User: The target is a nucleotidyltransferase family protein from Sulfuricurvum sp.: MVATNDILVKLRELKPLLAERYALTRIGLFGSFARNEASESSDIDVVVEMEGKFRSYLEVQDLLEQSLSHKIDLIRLHDHMRPRFKNRILQEALYV

The starting binder is an antibody Fv: VH: DVQLQESGPGLVKPSQSLSLTCSVTGYILNDLDHWNWIRQFPGNKLEWMGYITLLGLTHYNPSLKNRVSITRDTSKNQFFLKLNSVTAEDTARYYCTRSRDDITYWGQGTLVTVSA VL: DIVMTQSQKFMSTSVGDRVSITCKASQNIDNALAWYQQKPGQSPKLLIYSASTRHTGVPDRFTGSGSGTDFTLTINNMKSEDLADYFCQQSYTKTDTFGAGTKLELK

Folding the sequences together gives this model.
Amino acid sequence: MVATNDILVKLRELKPLLAERYALTRIGLFGSFARNEASESSDIDVVVEMEGKFRSYLEVQDLLEQSLSHKIDLIRLHDHMRPRFKNRILQEALYV
Amino acid sequence: DVQLQESGPGLVKPSQSLSLTCSVTGYILNDLDHWNWIRQFPGNKLEWMGYITLLGLTHYNPSLKNRVSITRDTSKNQFFLKLNSVTAEDTARYYCTRSRDDITYWGQGTLVTVSA
Amino acid sequence: DIVMTQSQKFMSTSVGDRVSITCKASQNIDNALAWYQQKPGQSPKLLIYSASTRHTGVPDRFTGSGSGTDFTLTINNMKSEDLADYFCQQSYTKTDTFGAGTKLELK
């Protein structure tokens, strides 16, 4: 099972390239891996602030899945999110 | 700016593999640029085949059913197309292209005929 | 796959005309649509990206419009050098797909 710190290192390494290509401004880990509660079946939950193009979302998800060799649940922060869900993410997130 | 030139055999026999090289000149380097292969059939239909990045990340058109592979040699500034198990339906003009930020630059294209 | 339909395979036109070429996507693609021009013996040349943004060096007589599923390339004051094939292409998903093309012919 991949360790939380290894995930954060990979996100930090990718951040400059994602900023250049996808106008990414923030990337962080949340969910069970951020809480140190992950199991072998847990997806890696990643939150981003980036451009809203659907292709860009798909490409970032693929890049993360290939780089981490793990299934990624990618959430792009936006203004139309349910407020309680958004607040939970922001409270949990480990940003790089 | 970036210039692309396709090269390879113009004639390939059915059931064999088609192999092409794209030679790139220019000084624009970006790990996430997409280096694509696109083909144009008789009758002008265009088909995107796949891309590779300088990081080696690939994505292929599912319609090609794993017949396609794209690889690169960064020391020679080249990337390559291999298409396995070709038939006459693979006869087309093959282009290499570079994509960044919705802008695509095209090579001149090279005609490949698949015939016995 | 997202199917891109250009229902007009051929269009007859005259110099000076206003010409509209249509492209329809089989699902919503937001504004992820490009237009290409191709002349005989040449590579496709990008005209419009993001549905309505002209690529550098493209004359302002070319305009793109539409979003979602229905898109139009309009050529105002058609010139003889504009006689070519025109293709739309979606980039909404990771797999690019092209329309079959529309050939402009002189009336």

Where do they meet?

Expert: On a mostly helical surface, including Leu17, Arg21 and the stretch from Lys53 to Gln66. Unprefixed residues are the target's, while H: and L: mark the antibody's heavy and light chains, each numbered sequentially. All structures and binding changes here are computed, not measured.

User: Could L:S91D with L:Y92N, in CDR-L3, strengthen binding?

Expert: No, predicted binding falls sharply. L:Ser91 rests against Arg55, whereas aspartate makes a backbone hydrogen bond there and a salt bridge to Lys53. L:Asn92 keeps the tyrosine's backbone bond to Arg55 but loses its packing on Phe54. Either substitution could be responsible.

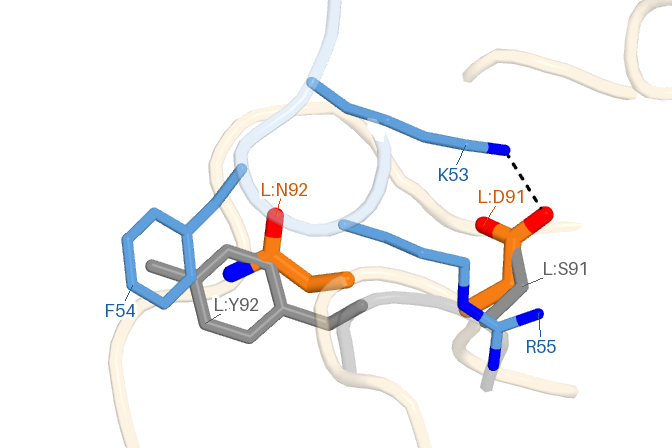
L:S91D and L:Y92N beside Lys53, Phe54 and Arg55, with old side chains gray, new ones orange and target residues blue. Dashes in these pictures mark polar contacts in a single prediction; the description keeps to bonds found in a majority of the models.

User: After L:D96P, how well does the antibody bind?

Expert: Probably about as well as before. Proline gives up the salt bridge to Arg55, but H:Asp102 forms one instead, which may compensate. The starting design remains the current lead.

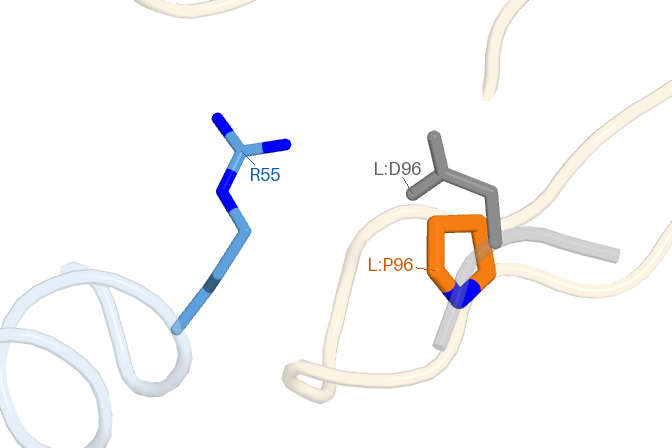
L:D96P with Arg55.

User: Would swapping the current lead for the L:S91P candidate be an improvement?

Expert: No, a predicted setback. Proline lies against Arg55 as serine does, so the contacts don't explain the loss.

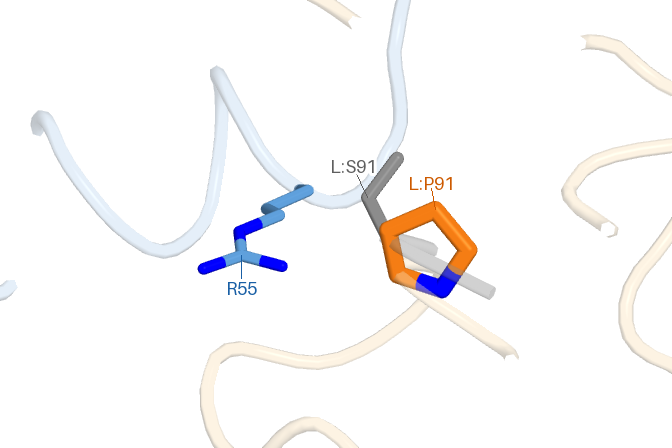
L:S91P with Arg55.

User: Report the expected outcome of H:L32W with L:K94P.

Expert: Likely impaired. In CDR-H1, leucine's packing on Arg21 gives way to tryptophan against Glu20, with a backbone bond to Arg21. L:Pro94 still touches Leu58 but cannot replace lysine's salt bridge to Asp62, and H:Asp101 loses its bridge to Arg21. The lost charge pairs may matter.

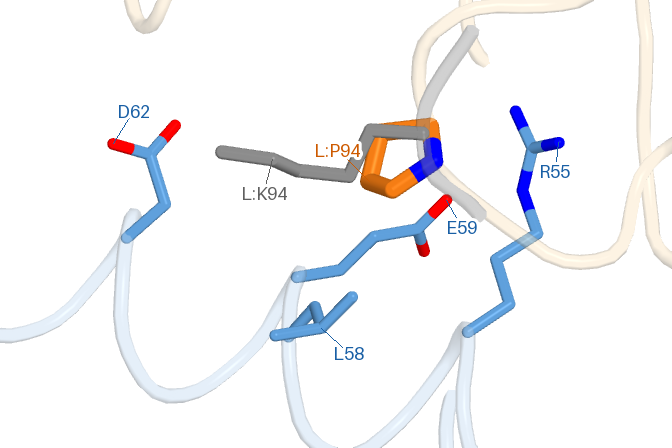
L:K94P among Arg55, Leu58, Glu59 and Asp62.

User: Could L:K94R boost binding?

Expert: No, binding likely stays level. Arginine, also long and positive, preserves the Leu58 packing and Asp62 salt bridge. Its added hydrogen bond to Gln61 brings no clear gain, and lysine stays.

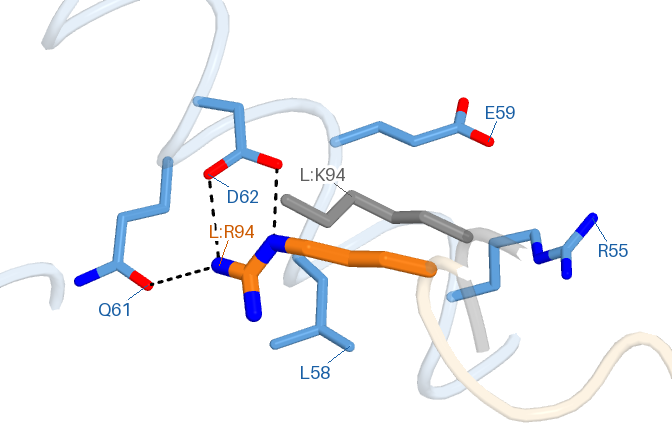
L:K94R among Arg55, Leu58, Glu59, Gln61 and Asp62.

User: How does the antibody fare after L:Y92R with L:D96E?

Expert: Probably far less well. The original residues engage Phe54 and Arg55, but this candidate cannot be placed reliably on the target, so its contacts are unknown.

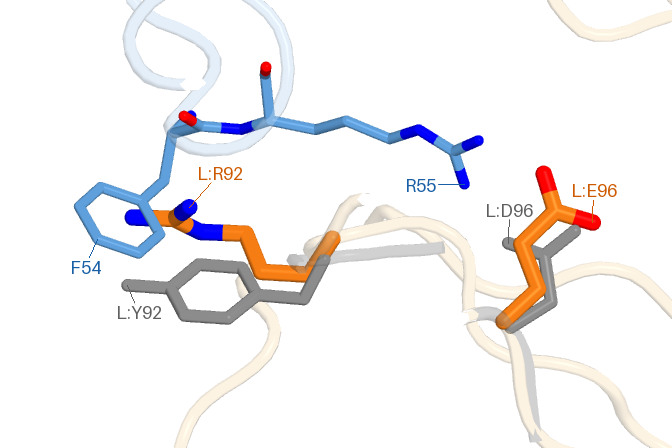
L:Y92R and L:D96E laid onto the earlier design's pose, with Phe54 and Arg55.

User: Would the L:S91E candidate improve on the current lead?

Expert: No, it is a large predicted setback. Glutamate hardly reaches Arg55, where serine sits snugly, despite its complementary charge. With aspartate and proline also faring badly, this spot may need serine's small size.

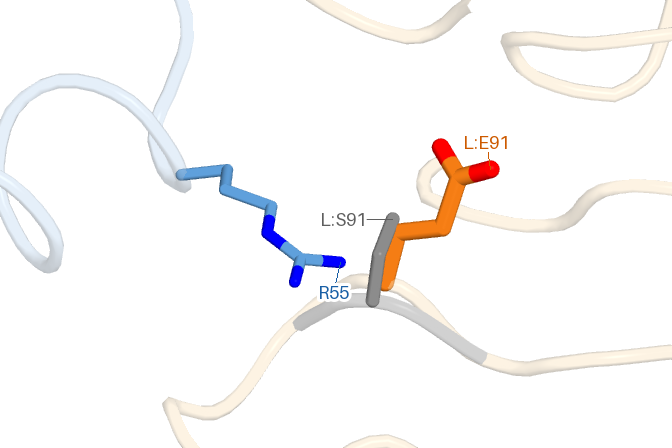
L:S91E with Arg55, the old binder laid onto the new pose.

User: What is expected of H:H59Y, in CDR-H2?

Expert: Likely improved binding. Histidine makes no stable contact, whereas the longer tyrosine lies against Glu59 and hydrogen-bonds to Asp62, plausibly explaining the gain. H:Tyr51 also bonds to Glu59, and H:His34 to Arg21, although H:Asp101 loses its salt bridge. This becomes the current lead.

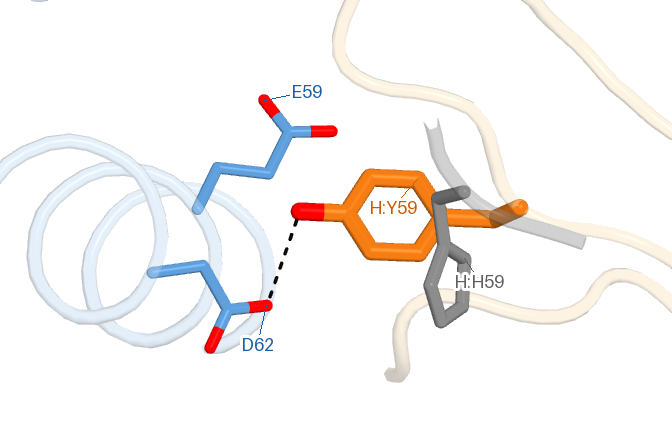
H:H59Y with Glu59 and Asp62.

User: Could H:L54S with L:Q90D strengthen binding?

Expert: No, it likely weakens it greatly. H:Leu54 nestles against Leu17 and Leu63, and small, polar serine loses both. L:Asp90, like the glutamine, only grazes Arg55. Lost hydrophobic packing is a plausible cause, though the pair isn't separated.

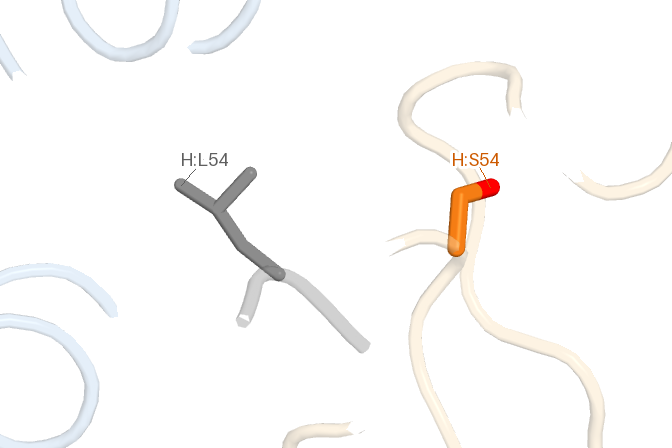
H:L54S, the old binder laid onto the new pose, with no target residue close enough to draw.

User: After L:D96E alone, how well does it bind?

Expert: Probably much less well. Glutamate keeps the Arg55 salt bridge, but H:Tyr51 and H:Tyr59 lose contact with Glu59, and H:Leu55 with Leu63. Since proline is tolerated here, the longer side chain may be displacing the heavy chain.

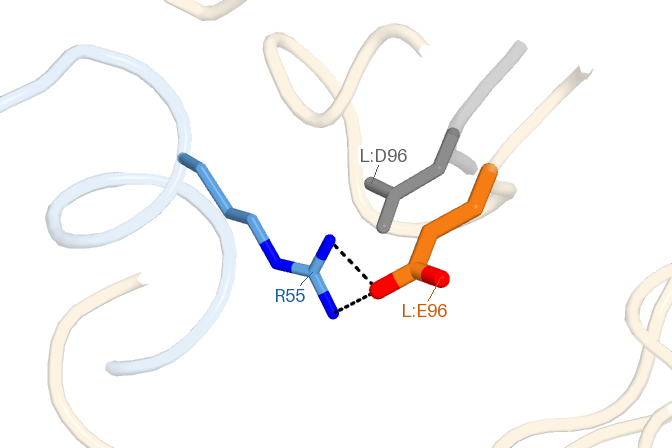
L:D96E with Arg55.

User: Would switching to H:T53F with L:T93N be an improvement?

Expert: Yes, a predicted improvement, and the new current lead. H:Thr53 only brushes Arg21 and Glu59, while phenylalanine's larger ring settles against Glu59. L:Asn93 keeps threonine's backbone bond to Arg55 but drops its Phe54 contact. CDR-H2 also gains contacts with Leu58, Asp62 and Gln66. Neither substitution can take sole credit.

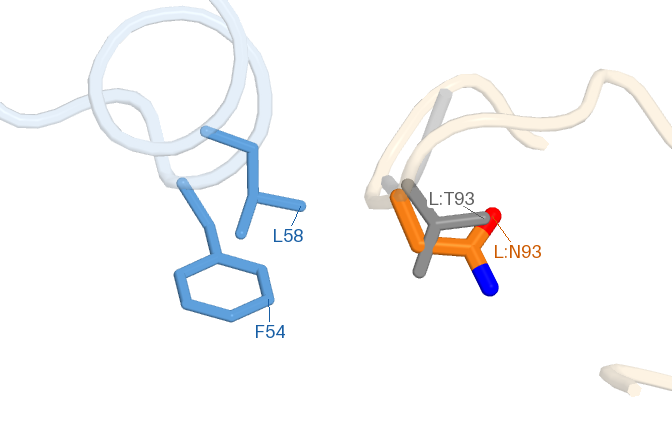
L:T93N with Phe54 and Leu58.

User: Report the expected outcome of H:D102Y with L:Y92F.

Expert: Likely comparable, so neither is kept. In CDR-H3, tyrosine forfeits the Lys53 salt bridge, which H:Asp101 takes over, though some like charges also draw close. L:Phe92 retains the Phe54 packing and Arg55 backbone bond, suggesting that tyrosine's hydroxyl is dispensable.

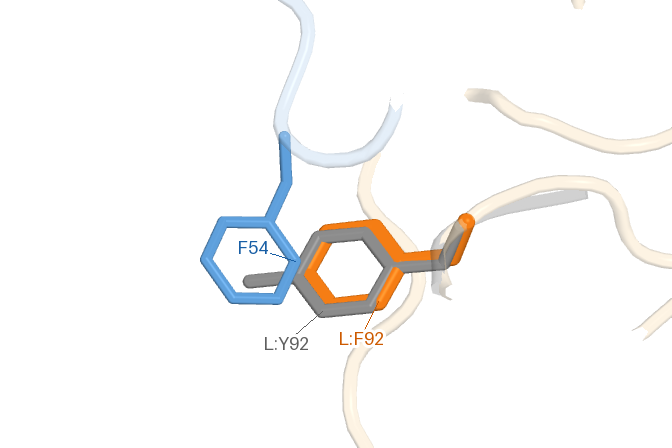
L:Y92F with Phe54.

User: Could L:Y92D with L:K94Y boost binding?

Expert: No, predicted binding drops steeply. L:Asp92 keeps the backbone bond but leaves Phe54, and L:Tyr94 touches Leu58 without bridging to Asp62. CDR-H2's newest contacts also disappear. Losing either the ring or the positive charge could contribute.

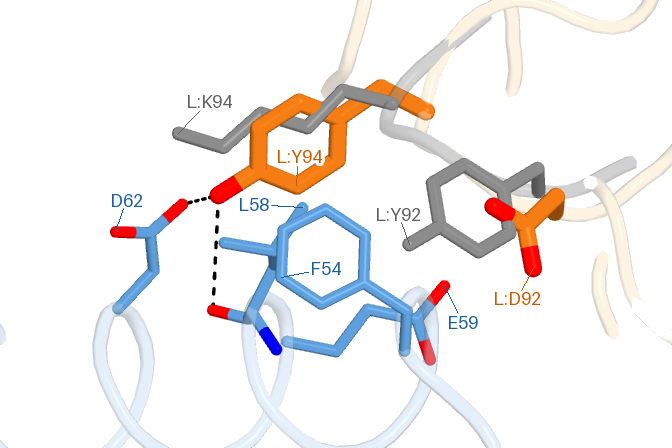
L:Y92D and L:K94Y among Phe54, Leu58, Glu59 and Asp62.

User: How well does it bind after H:L55T?

Expert: Probably about as well as before. Threonine still touches Leu63, and its hydrogen bond to Gln66 replaces leucine's backbone bond, apparently an even trade. Leucine stays.

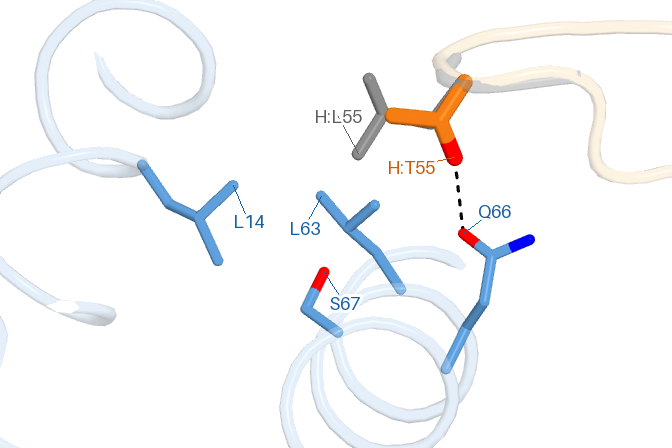
H:L55T among Leu14, Leu63, Gln66 and Ser67.

User: Would the H:F53I candidate improve on the current lead?

Expert: No, a predicted setback. Isoleucine also contacts Glu59, but H:Tyr59 loses its bond to the Leu58 backbone. A flat ring may seat this loop better than a branched side chain.

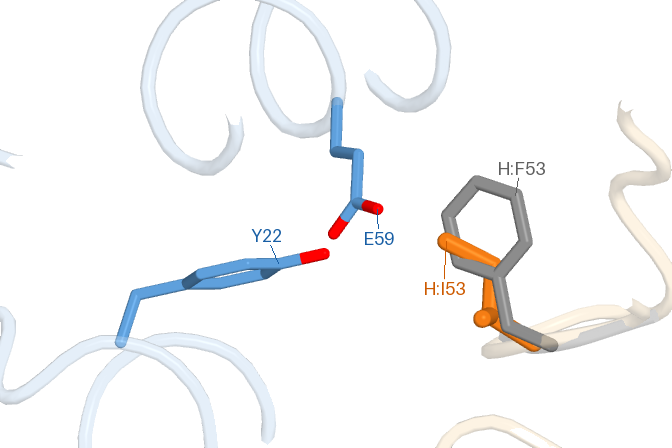
H:F53I with Tyr22 and Glu59.

User: What is the expected outcome of H:Y59G?

Expert: Likely impaired. Glycine gives up tyrosine's packing on Glu59 and Asp62 and its hydrogen bonds to Asp62 and the Leu58 backbone. H:Tyr51 and H:Phe53 also leave Glu59, suggesting that the tyrosine steadies its neighbours.

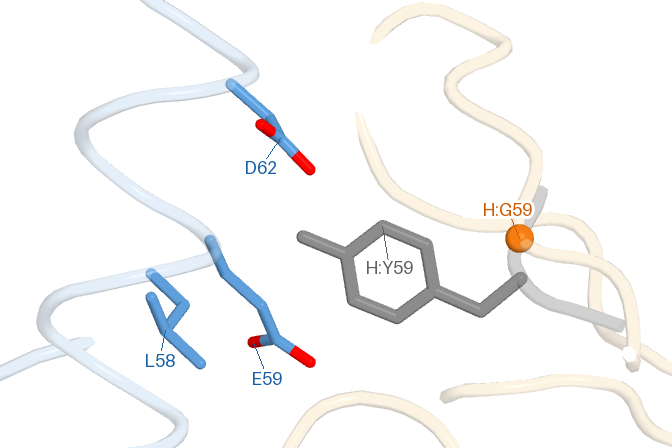
H:Y59G with Leu58, Glu59 and Asp62.

User: Which design comes out best?

Expert: The one carrying H:H59Y, H:T53F and L:T93N, predicted to bind far better than the start, with a confidently modelled interface: VH: DVQLQESGPGLVKPSQSLSLTCSVTGYILNDLDHWNWIRQFPGNKLEWMGYIFLLGLTYYNPSLKNRVSITRDTSKNQFFLKLNSVTAEDTARYYCTRSRDDITYWGQGTLVTVSA VL: DIVMTQSQKFMSTSVGDRVSITCKASQNIDNALAWYQQKPGQSPKLLIYSASTRHTGVPDRFTGSGSGTDFTLTINNMKSEDLADYFCQQSYNKTDTFGAGTKLELK

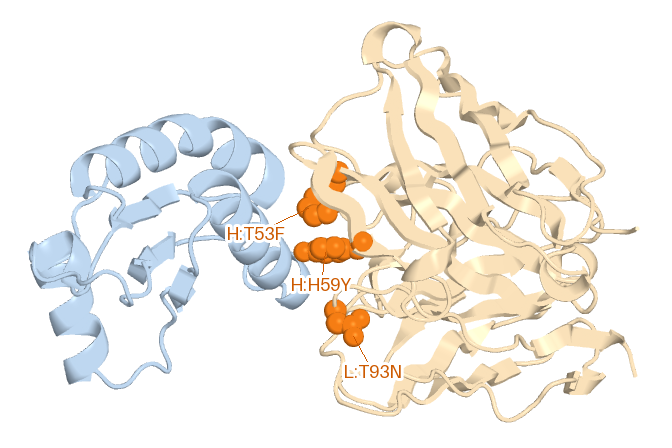
The whole final complex, target pale blue and binder pale orange, with side chains that differ from the start as orange spheres.

User: What does this target want from a binder?

Expert: The predictions favor aromatic residues in CDR-H2: tyrosine at H:59, bonding to Asp62 and the Leu58 backbone, and phenylalanine at H:53 against Glu59. Hydrophobic H:Leu54 covers Leu17, Arg21, Tyr22 and Leu63, while H:55 accepts leucine or threonine.

CDR-L3 holds Arg55 largely through backbone bonds. It does best with small serine at L:91, an aromatic ring at L:92 against Phe54, and lysine or arginine at L:94 facing Asp62, although the evidence for the ring and the charge rests mainly on paired substitutions.

The predictions argue against acidic residues or proline at L:91, glutamate at L:96, and trimming the rings at H:53 or H:59. Complementary charge alone is not enough beside Arg55, where fit appears to matter more.